# Mutations in a minibinder against a DinB-like protein

The target was a DinB-like domain-containing protein from Phycisphaerales, possibly one domain of a longer chain. Its site was a largely helical surface bordered by loops, which the 67-residue binder met mainly through its second and third helices.

Target sequence: MRQNTIQCSQFTQGYFQLLIDKTPQDLWFKRPAGVANHVAWQIGHVTVSANNGLKAIGQPSLCDESWDVLYLRGTESVDDASRYQSPDQIVAKYQQVYAALTQAFANADESVLLGDTQIERLVSRFPKQGDFLVFLLTSHLAMHAGQFSTLRKLLGLGHVM

Starting binder: MSPFIESFLDTLRSARKRNFYSDASSAFYFFPDILDSDDGDDDDDLSKEDLVELYNAIDDFLEEYFD

Co-folded model of the target and the binder:
């Protein structure tokens, strides 16, 4: 069961990395009309979300609080790149946090994954802590990869594969 | 609008209605083949309006489904 999740996540992380690598960094902070966020936000948002997965199982945060202001759900992106970390810093943090989440999921004690979710807003969808981690490693990342790919089309970019 | 995009949006609406994110997640793993594959698909028919709608449908699904 864990191996299927890890394999799905590795595929999805690979696709997400391809989107990162194929998107010119000067476009990362250009928000298309009609959508709330830009490319840099997508990368930062999945990073902060994965970091919340680490925190949910009692592991240390890898993101400072400025990441919440910039990337949490509900924030709107601005076109001013100087408001954000550099593209290289964003990518490095994404890679660090997803590697940590994947390893935490792979190595977690069964009792941690079967433990009840403590964050009230998550309980109805993710009764167990492992359910939330599986979501972050697979569907959540895939949905945001879909938005990332859509942003690339809105910016006039071609296929990544 | 592409038949795949229409089917994808219907899957999101059904998953929201049935409270089943797993149905939606399966559809997401075919998403790269539609938008980012060079294996013969022609996505020149996707309008900016279709792309904005797709982006915001995913946004709405994530916001409403988990709050």
């Amino acid at each position: 069961m864990r191996q299927n999740t890890i394999q799905c996540s590795q595929f999805t992380q690979g696709y997400f990395q391809l989107l990162i690598d194929k998107t010119p960094q000067d476009l990362w902070f250009k928000r298309p009309a009609g959508v709330a966020n830009h490319v840099a936000w997508q990368i930062g948002h999945v990073t902060v979300s994965a970091n919340n997965g680490l925190k949910a199982i009692g592991q240390p945060s890898l993101c400072d609080e400025s990441w919440d202001v910039l990337y949490l759900r509900g924030t709107e992106s601005v076109d001013d790149a100087s408001r954000y970390q550099s593209p290289d810093q964003i990518v490095a943090k994404y890679q660090q946090v997803y590697a940590a989440l994947t390893q935490a999921f792979a190595n977690a004690d069964e009792s941690v994954l079967l433990g009840d979710t403590q964050i009230e807003r998550l309980v109805s969808r993710f009764p167990k802590q492992g359910d939330f981690l599986v979501f972050l490693l697979t569907s959540h990342l895939a949905m945001h990869a879909g938005q990332f790919s859509t942003l690339r089309k809105l910016l006039g970019l071609g296929h990544v594969m | 609008m592409s038949p795949f995009i229409e089917s994808f949006l219907d899957t999101l609406r059904s998953a929201r209605k049935r409270n089943f994110y797993s149905d939606a997640s399966s559809a997401f793993y075919f998403f790269p083949d539609i938008l980012d594959s060079d294996d013969g698909d022609d996505d020149d028919d996707l309008s900016k309006e279709d792309l904005v709608e797709l982006y915001n449908a995913i946004d709405d699904f994530l916001e409403e489904y988990f709050d």

All structures and effects described here were predicted, and none was measured. Each mutant of the binder was compared with the current lead, initially the starting design.

## The C-terminus and the interface helices

The first mutation, Asp67Ser, replaced a terminal residue that grazed the target's Arg73. The predicted verdict was neutral, and the lead was unchanged. Ser67 found no lasting partner, while the binder's Glu63 formed a salt bridge with Arg73, perhaps compensating.

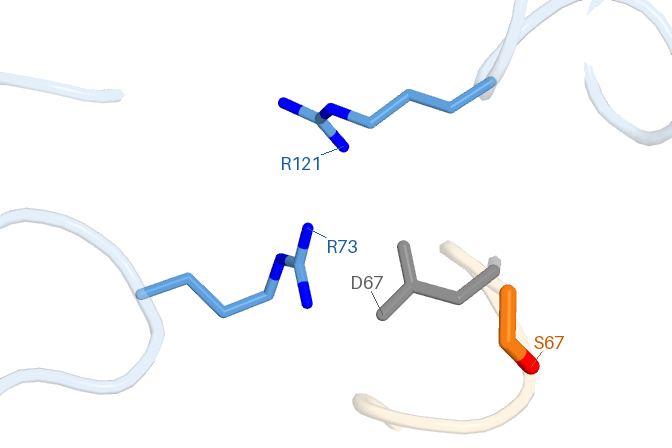
Asp67Ser near Arg73 and Arg121, with the old side chain gray, the new one orange and target residues blue. In every panel, a dashed line is a polar contact in that particular model; the description keeps to bonds found in a majority of the models.

Leu35Ala was combined with Asp67Leu. Leu35 had rested on the target's Ser149 and hydrogen-bonded through its backbone to Lys153, while Asp67 grazed Arg73. The predicted effect on binding was detrimental. Ala35 met the target's His159 instead, Leu67 brushed Arg73 and Arg121, and the binder's Pro32 left Tyr15. Neither mutation could be blamed separately.

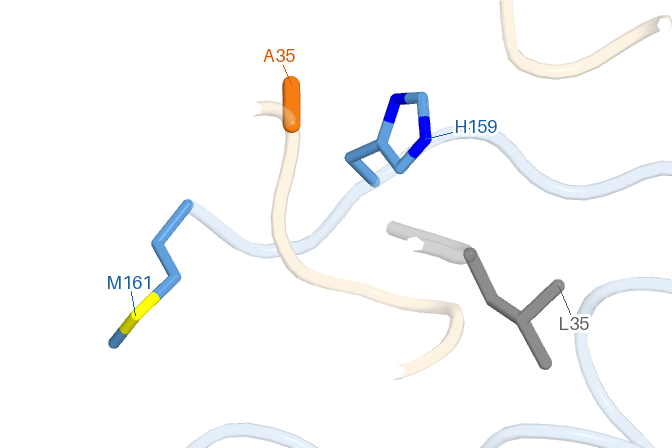
Leu35Ala near target His159 and Met161, with the old binder laid onto the new pose.

Tyr55Gln was paired with Glu63Gln. Tyr55 had lain against the target's Val35, Gln147 and Leu151 and hydrogen-bonded to Gln42 and Gln147; Glu63 only skimmed Arg73. With both introduced, binding was expected to weaken. The mutant could not be placed reliably, so loss of the aromatic ring remained only a possible cause.

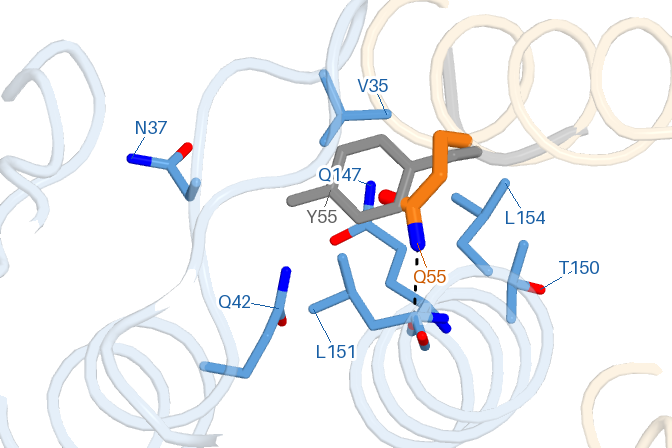
Tyr55Gln with target Val35, Gln42, Gln147 and Leu151.

Phe28Met replaced a ring lying on the target's Ala142 and Met143. The computed verdict was a loss. Met28 retained only Met143, suggesting that the slimmer side chain covered this patch less well.

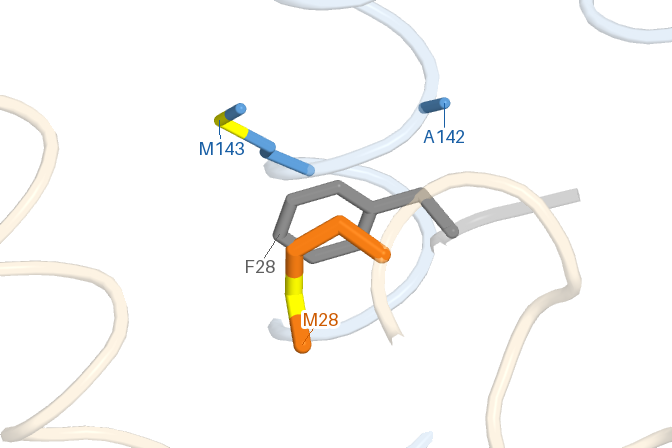
Phe28Met beside target Ala142 and Met143.

Pro32His altered a residue of helix 2 that leaned on the target's Tyr15. Its predicted effect was favorable, and this mutant became the current lead. His32 had no persistent contact itself, but the binder's Phe20, Tyr21 and Ala24 gained the target's Phe126, Thr5 and Thr138, respectively, while the binder's Phe28 left Met143. Proline distorts helices, so its removal may have let this one settle differently.

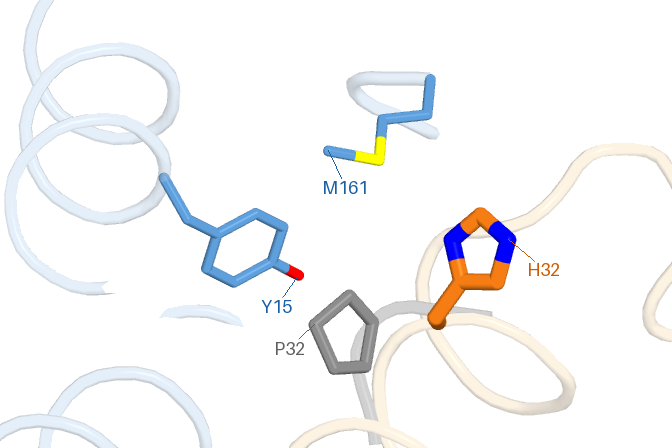
Pro32His beside target Tyr15 and Met161.

Asp67Tyr removed an aspartate that now formed a salt bridge with the target's Arg125. Binding was predicted to weaken. Tyr67 merely brushed Arg73 and Arg121, and contacts along helix 2 rearranged. A bulky ring may have suited this charged edge poorly.

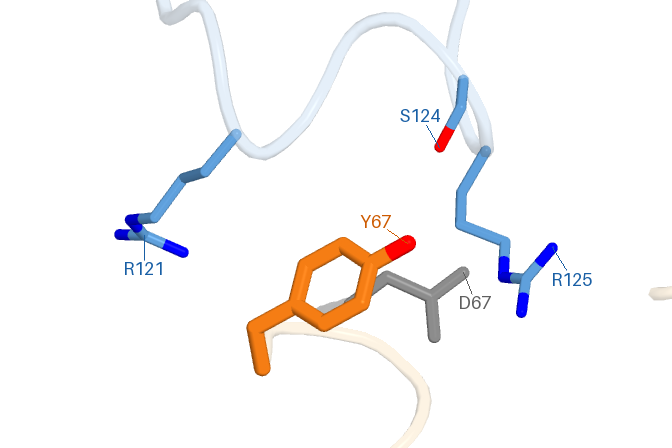
Asp67Tyr near target Arg121, Ser124 and Arg125.

## The start of helix 3 and the preceding loop

Leu51Ser shortened a side chain nestled against the target's Thr150, Lys153 and Leu154. The predicted verdict was a large loss. Ser51 kept Thr150 and Leu154 but lost Lys153, and was probably too small and polar for this patch.

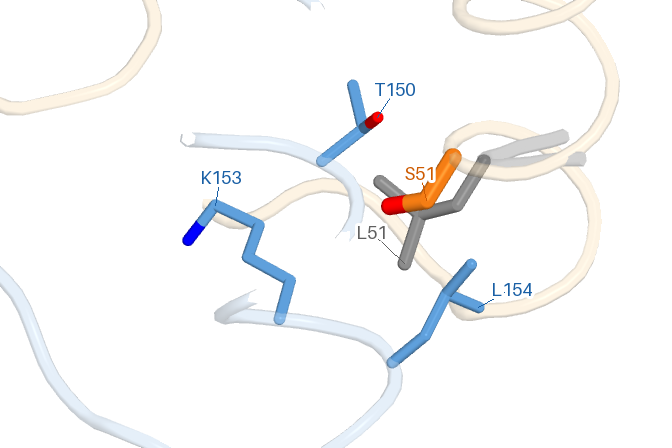
Leu51Ser against target Thr150, Lys153 and Leu154.

Asp42Ile changed a binder loop residue with no stable target partner. The modelled effect was favorable, making this mutant the current lead. Ile42 also stayed clear of the target, but the binder's Leu12 and Ala27 gained Met143, and its His32 reached Tyr15. Any benefit was presumably indirect, and the contacts did not reveal its mechanism.

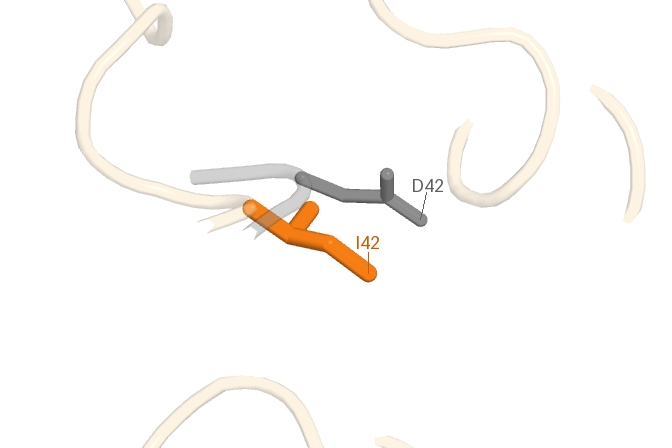
Asp42Ile, with no target residue close enough to be drawn.

Leu51Asp put a charge in place of the leucine touching the target's Thr150, Lys153 and Leu154. Once it was introduced, predicted binding weakened sharply. Asp51 kept these neighbors and even formed a salt bridge with Lys153, although the binder's Phe20 and Tyr21 lost contacts. Together with the serine mutant, this suggested a need for nonpolar bulk that an ion pair could not replace.

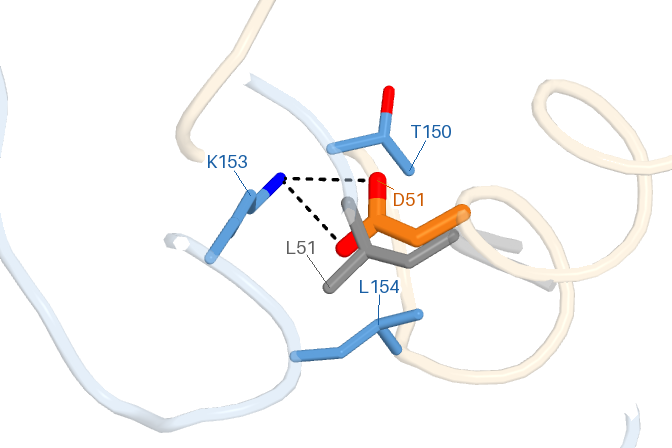
Leu51Asp against target Thr150, Lys153 and Leu154.

## Helix 2 and its surroundings

Phe31Asn replaced a ring spanning the target's Tyr15 and Gly146. The computed verdict was a large loss. Asn31 reached only Gly146, and the binder's Leu12 left Met143. A short amide probably could not cover the surface exposed beside a glycine, which has no side chain.

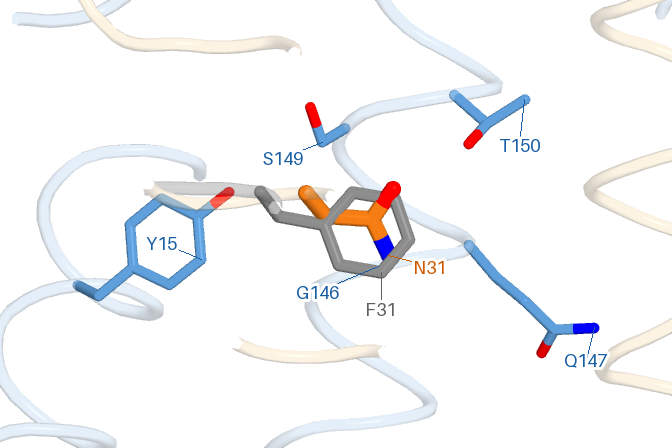
Phe31Asn with target Tyr15, Gly146 and neighboring residues.

Phe28Met was then combined with Val52Ile. Phe28 by now lay on the target's Phe11, Thr12 and Tyr15, and Val52 on Gly34, Val35 and Leu154. The predicted effect was favorable, and the double mutant became the current lead. Met28 kept the ring's partners and added Ala142, whereas Ile52 retained only Gly34. The binder's His32, Leu35 and Ile58 gained Phe11, Lys153 and Gly146, respectively. Methionine may have suited the altered surroundings better than the original ones, but neither mutation was tested alone on this background.

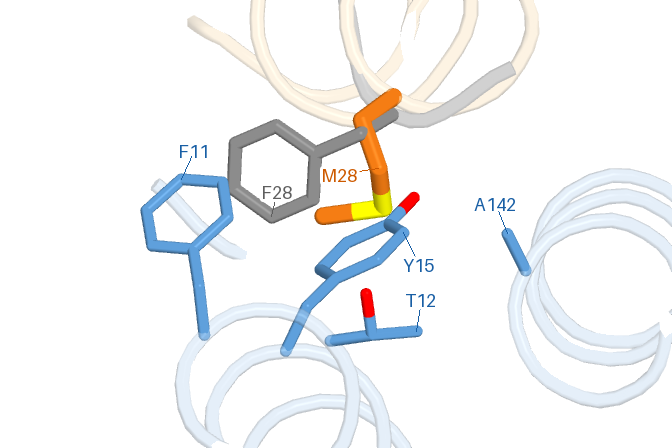
Phe28Met with target Phe11, Thr12, Tyr15 and Ala142.

Ala24Leu enlarged a residue resting on the target's Thr138. With leucine there, binding was expected to weaken markedly. Leu24 met the target's Cys8 instead, while the binder's Phe20 lost Asp131 and its Ala27 lost Ala142. The larger side chain probably pushed the helix out of a close fit.

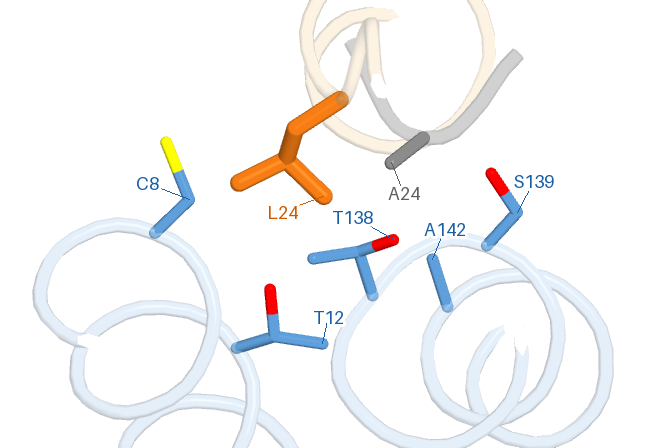
Ala24Leu among target Cys8, Thr12, Thr138, Ser139 and Ala142.

## Peripheral positions and the contact face

Asp67Ser was tried again, with the aspartate now skimming the target's Arg73 and Arg121. The predicted verdict was neutral, and the lead stood. Ser67 again lacked a steady partner, suggesting that the terminal charge was dispensable.

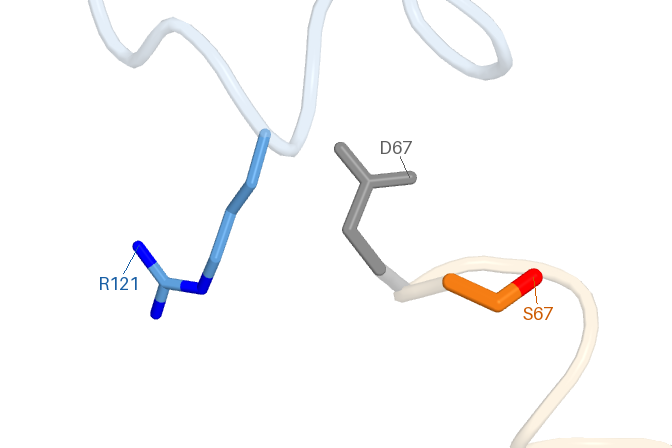
Asp67Ser near target Arg121.

Ser25Leu altered a helix 2 residue without a lasting target contact. Its predicted effect was detrimental. Leu25 only grazed the target's Cys8, the binder's Asp36 lost its salt bridge with Arg152, and its Arg16 approached the like-charged Arg125. The added bulk may have disturbed the fit while burying little.

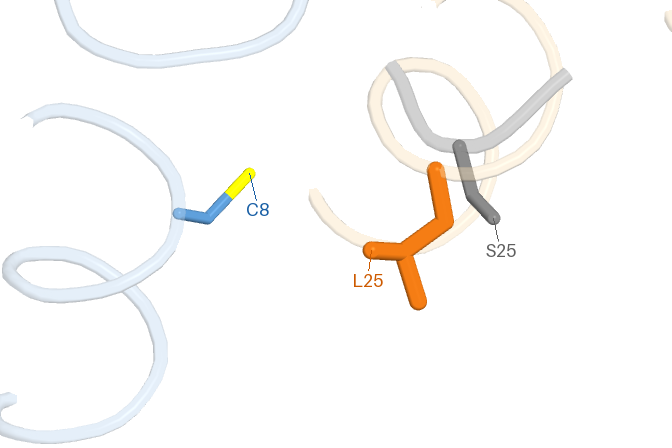
Ser25Leu near target Cys8.

Phe20Gln removed a ring seated among the target's Phe126, Asp131, Val134, Phe135 and Ser139. Binding was predicted to weaken greatly. Gln20 held none of these partners, and although the binder's Tyr21 took over some, its Ala24 and Ala27 lost their contacts. A polar amide was probably a poor substitute in this largely hydrophobic hollow.

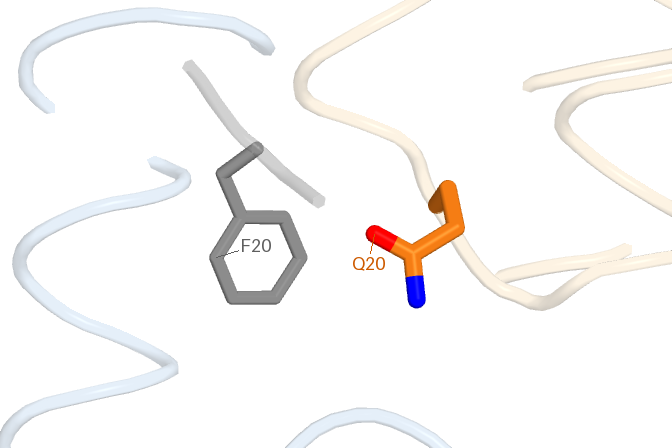
Phe20Gln, with the old binder laid onto the new pose and no target residue close enough to be drawn.

Lys48Ala was paired with Glu53Ala. Lys48 had brushed the target's Leu154, and Glu53 had no regular partner. The computed verdict was neutral, so the lead was retained. The alanines reproduced this sparse pattern, consistent with both positions being peripheral.

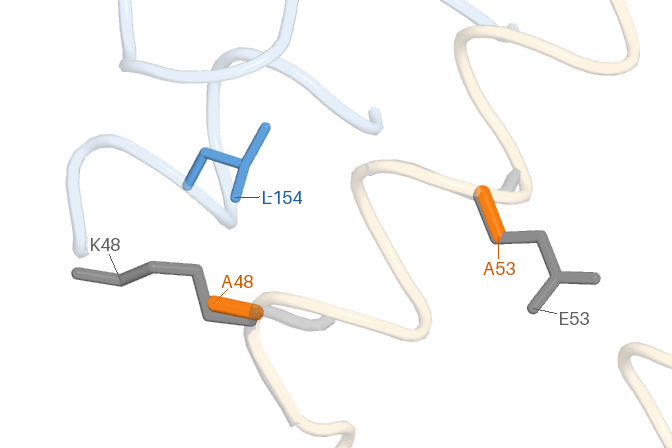
Lys48Ala and Glu53Ala, with target Leu154.

His32Gly was combined with Ile58Glu. His32 had contacted the target's Phe11, Tyr15 and Met161, and Ile58 its Met143, Gly146 and Gln147. The predicted effect was strongly detrimental. The binder shifted, Gly32 made only glancing contacts, and Glu58 kept only Gln147. Either a helix-loosening glycine or a charge on a nonpolar patch could have been responsible.

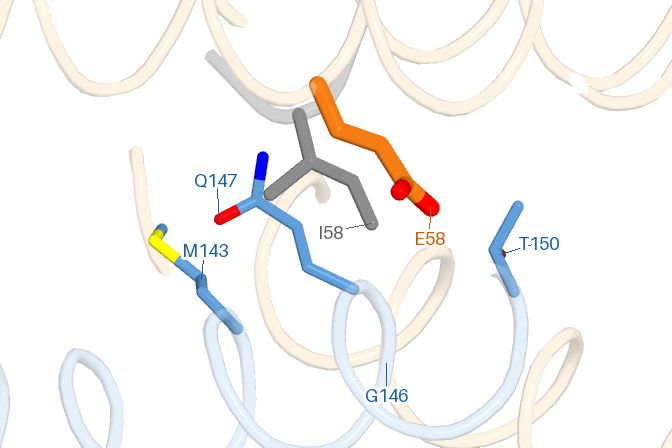
Ile58Glu with target Met143, Gly146, Gln147 and Thr150.

## What the target favored

The best design carried Phe28Met, Pro32His, Asp42Ile and Val52Ile. It was predicted to bind far better than the starting design, with a confidently modelled interface.

Final binder: MSPFIESFLDTLRSARKRNFYSDASSAMYFFHDILDSDDGDIDDDLSKEDLIELYNAIDDFLEEYFD

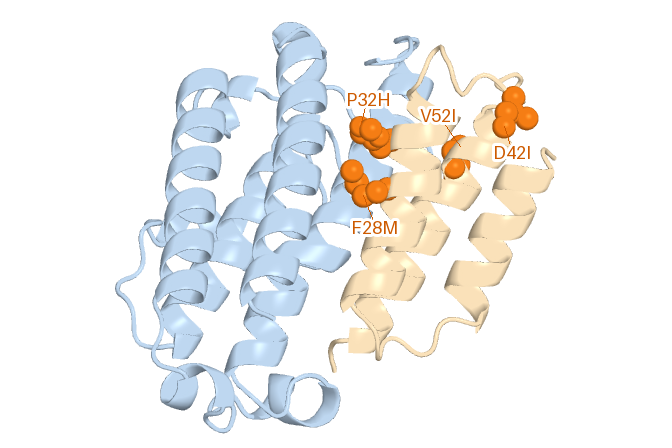
The final complex, with the target pale blue, the binder pale orange and side chains that differ from the start as orange spheres.

The predictions favored aromatic rings at binder position 20, against the target's Phe126 and Phe135, and at 31, across Tyr15 and Gly146. They also favored leucine at 51, beside the target's Leu154, and a small residue at 24, against Thr138. Histidine was preferred to proline at 32 and isoleucine to aspartate at 42, while methionine at 28 was favored only alongside other mutations.

The binder's Leu35, Tyr55 and Ile58 appeared worth keeping, although each was changed only in a double mutant. Its Asp36, bonded to the target's Tyr15, Ser149 and Arg152, and its Asp59, bonded to Gln147, supplied polar contacts that were never tested by mutation.

Binder positions 48 and 53 tolerated alanine, and 67 tolerated serine. The predictions argued against polar or charged replacements at 20, 31 and 51, even where a salt bridge formed, and against added bulk at 24, 25 and 67.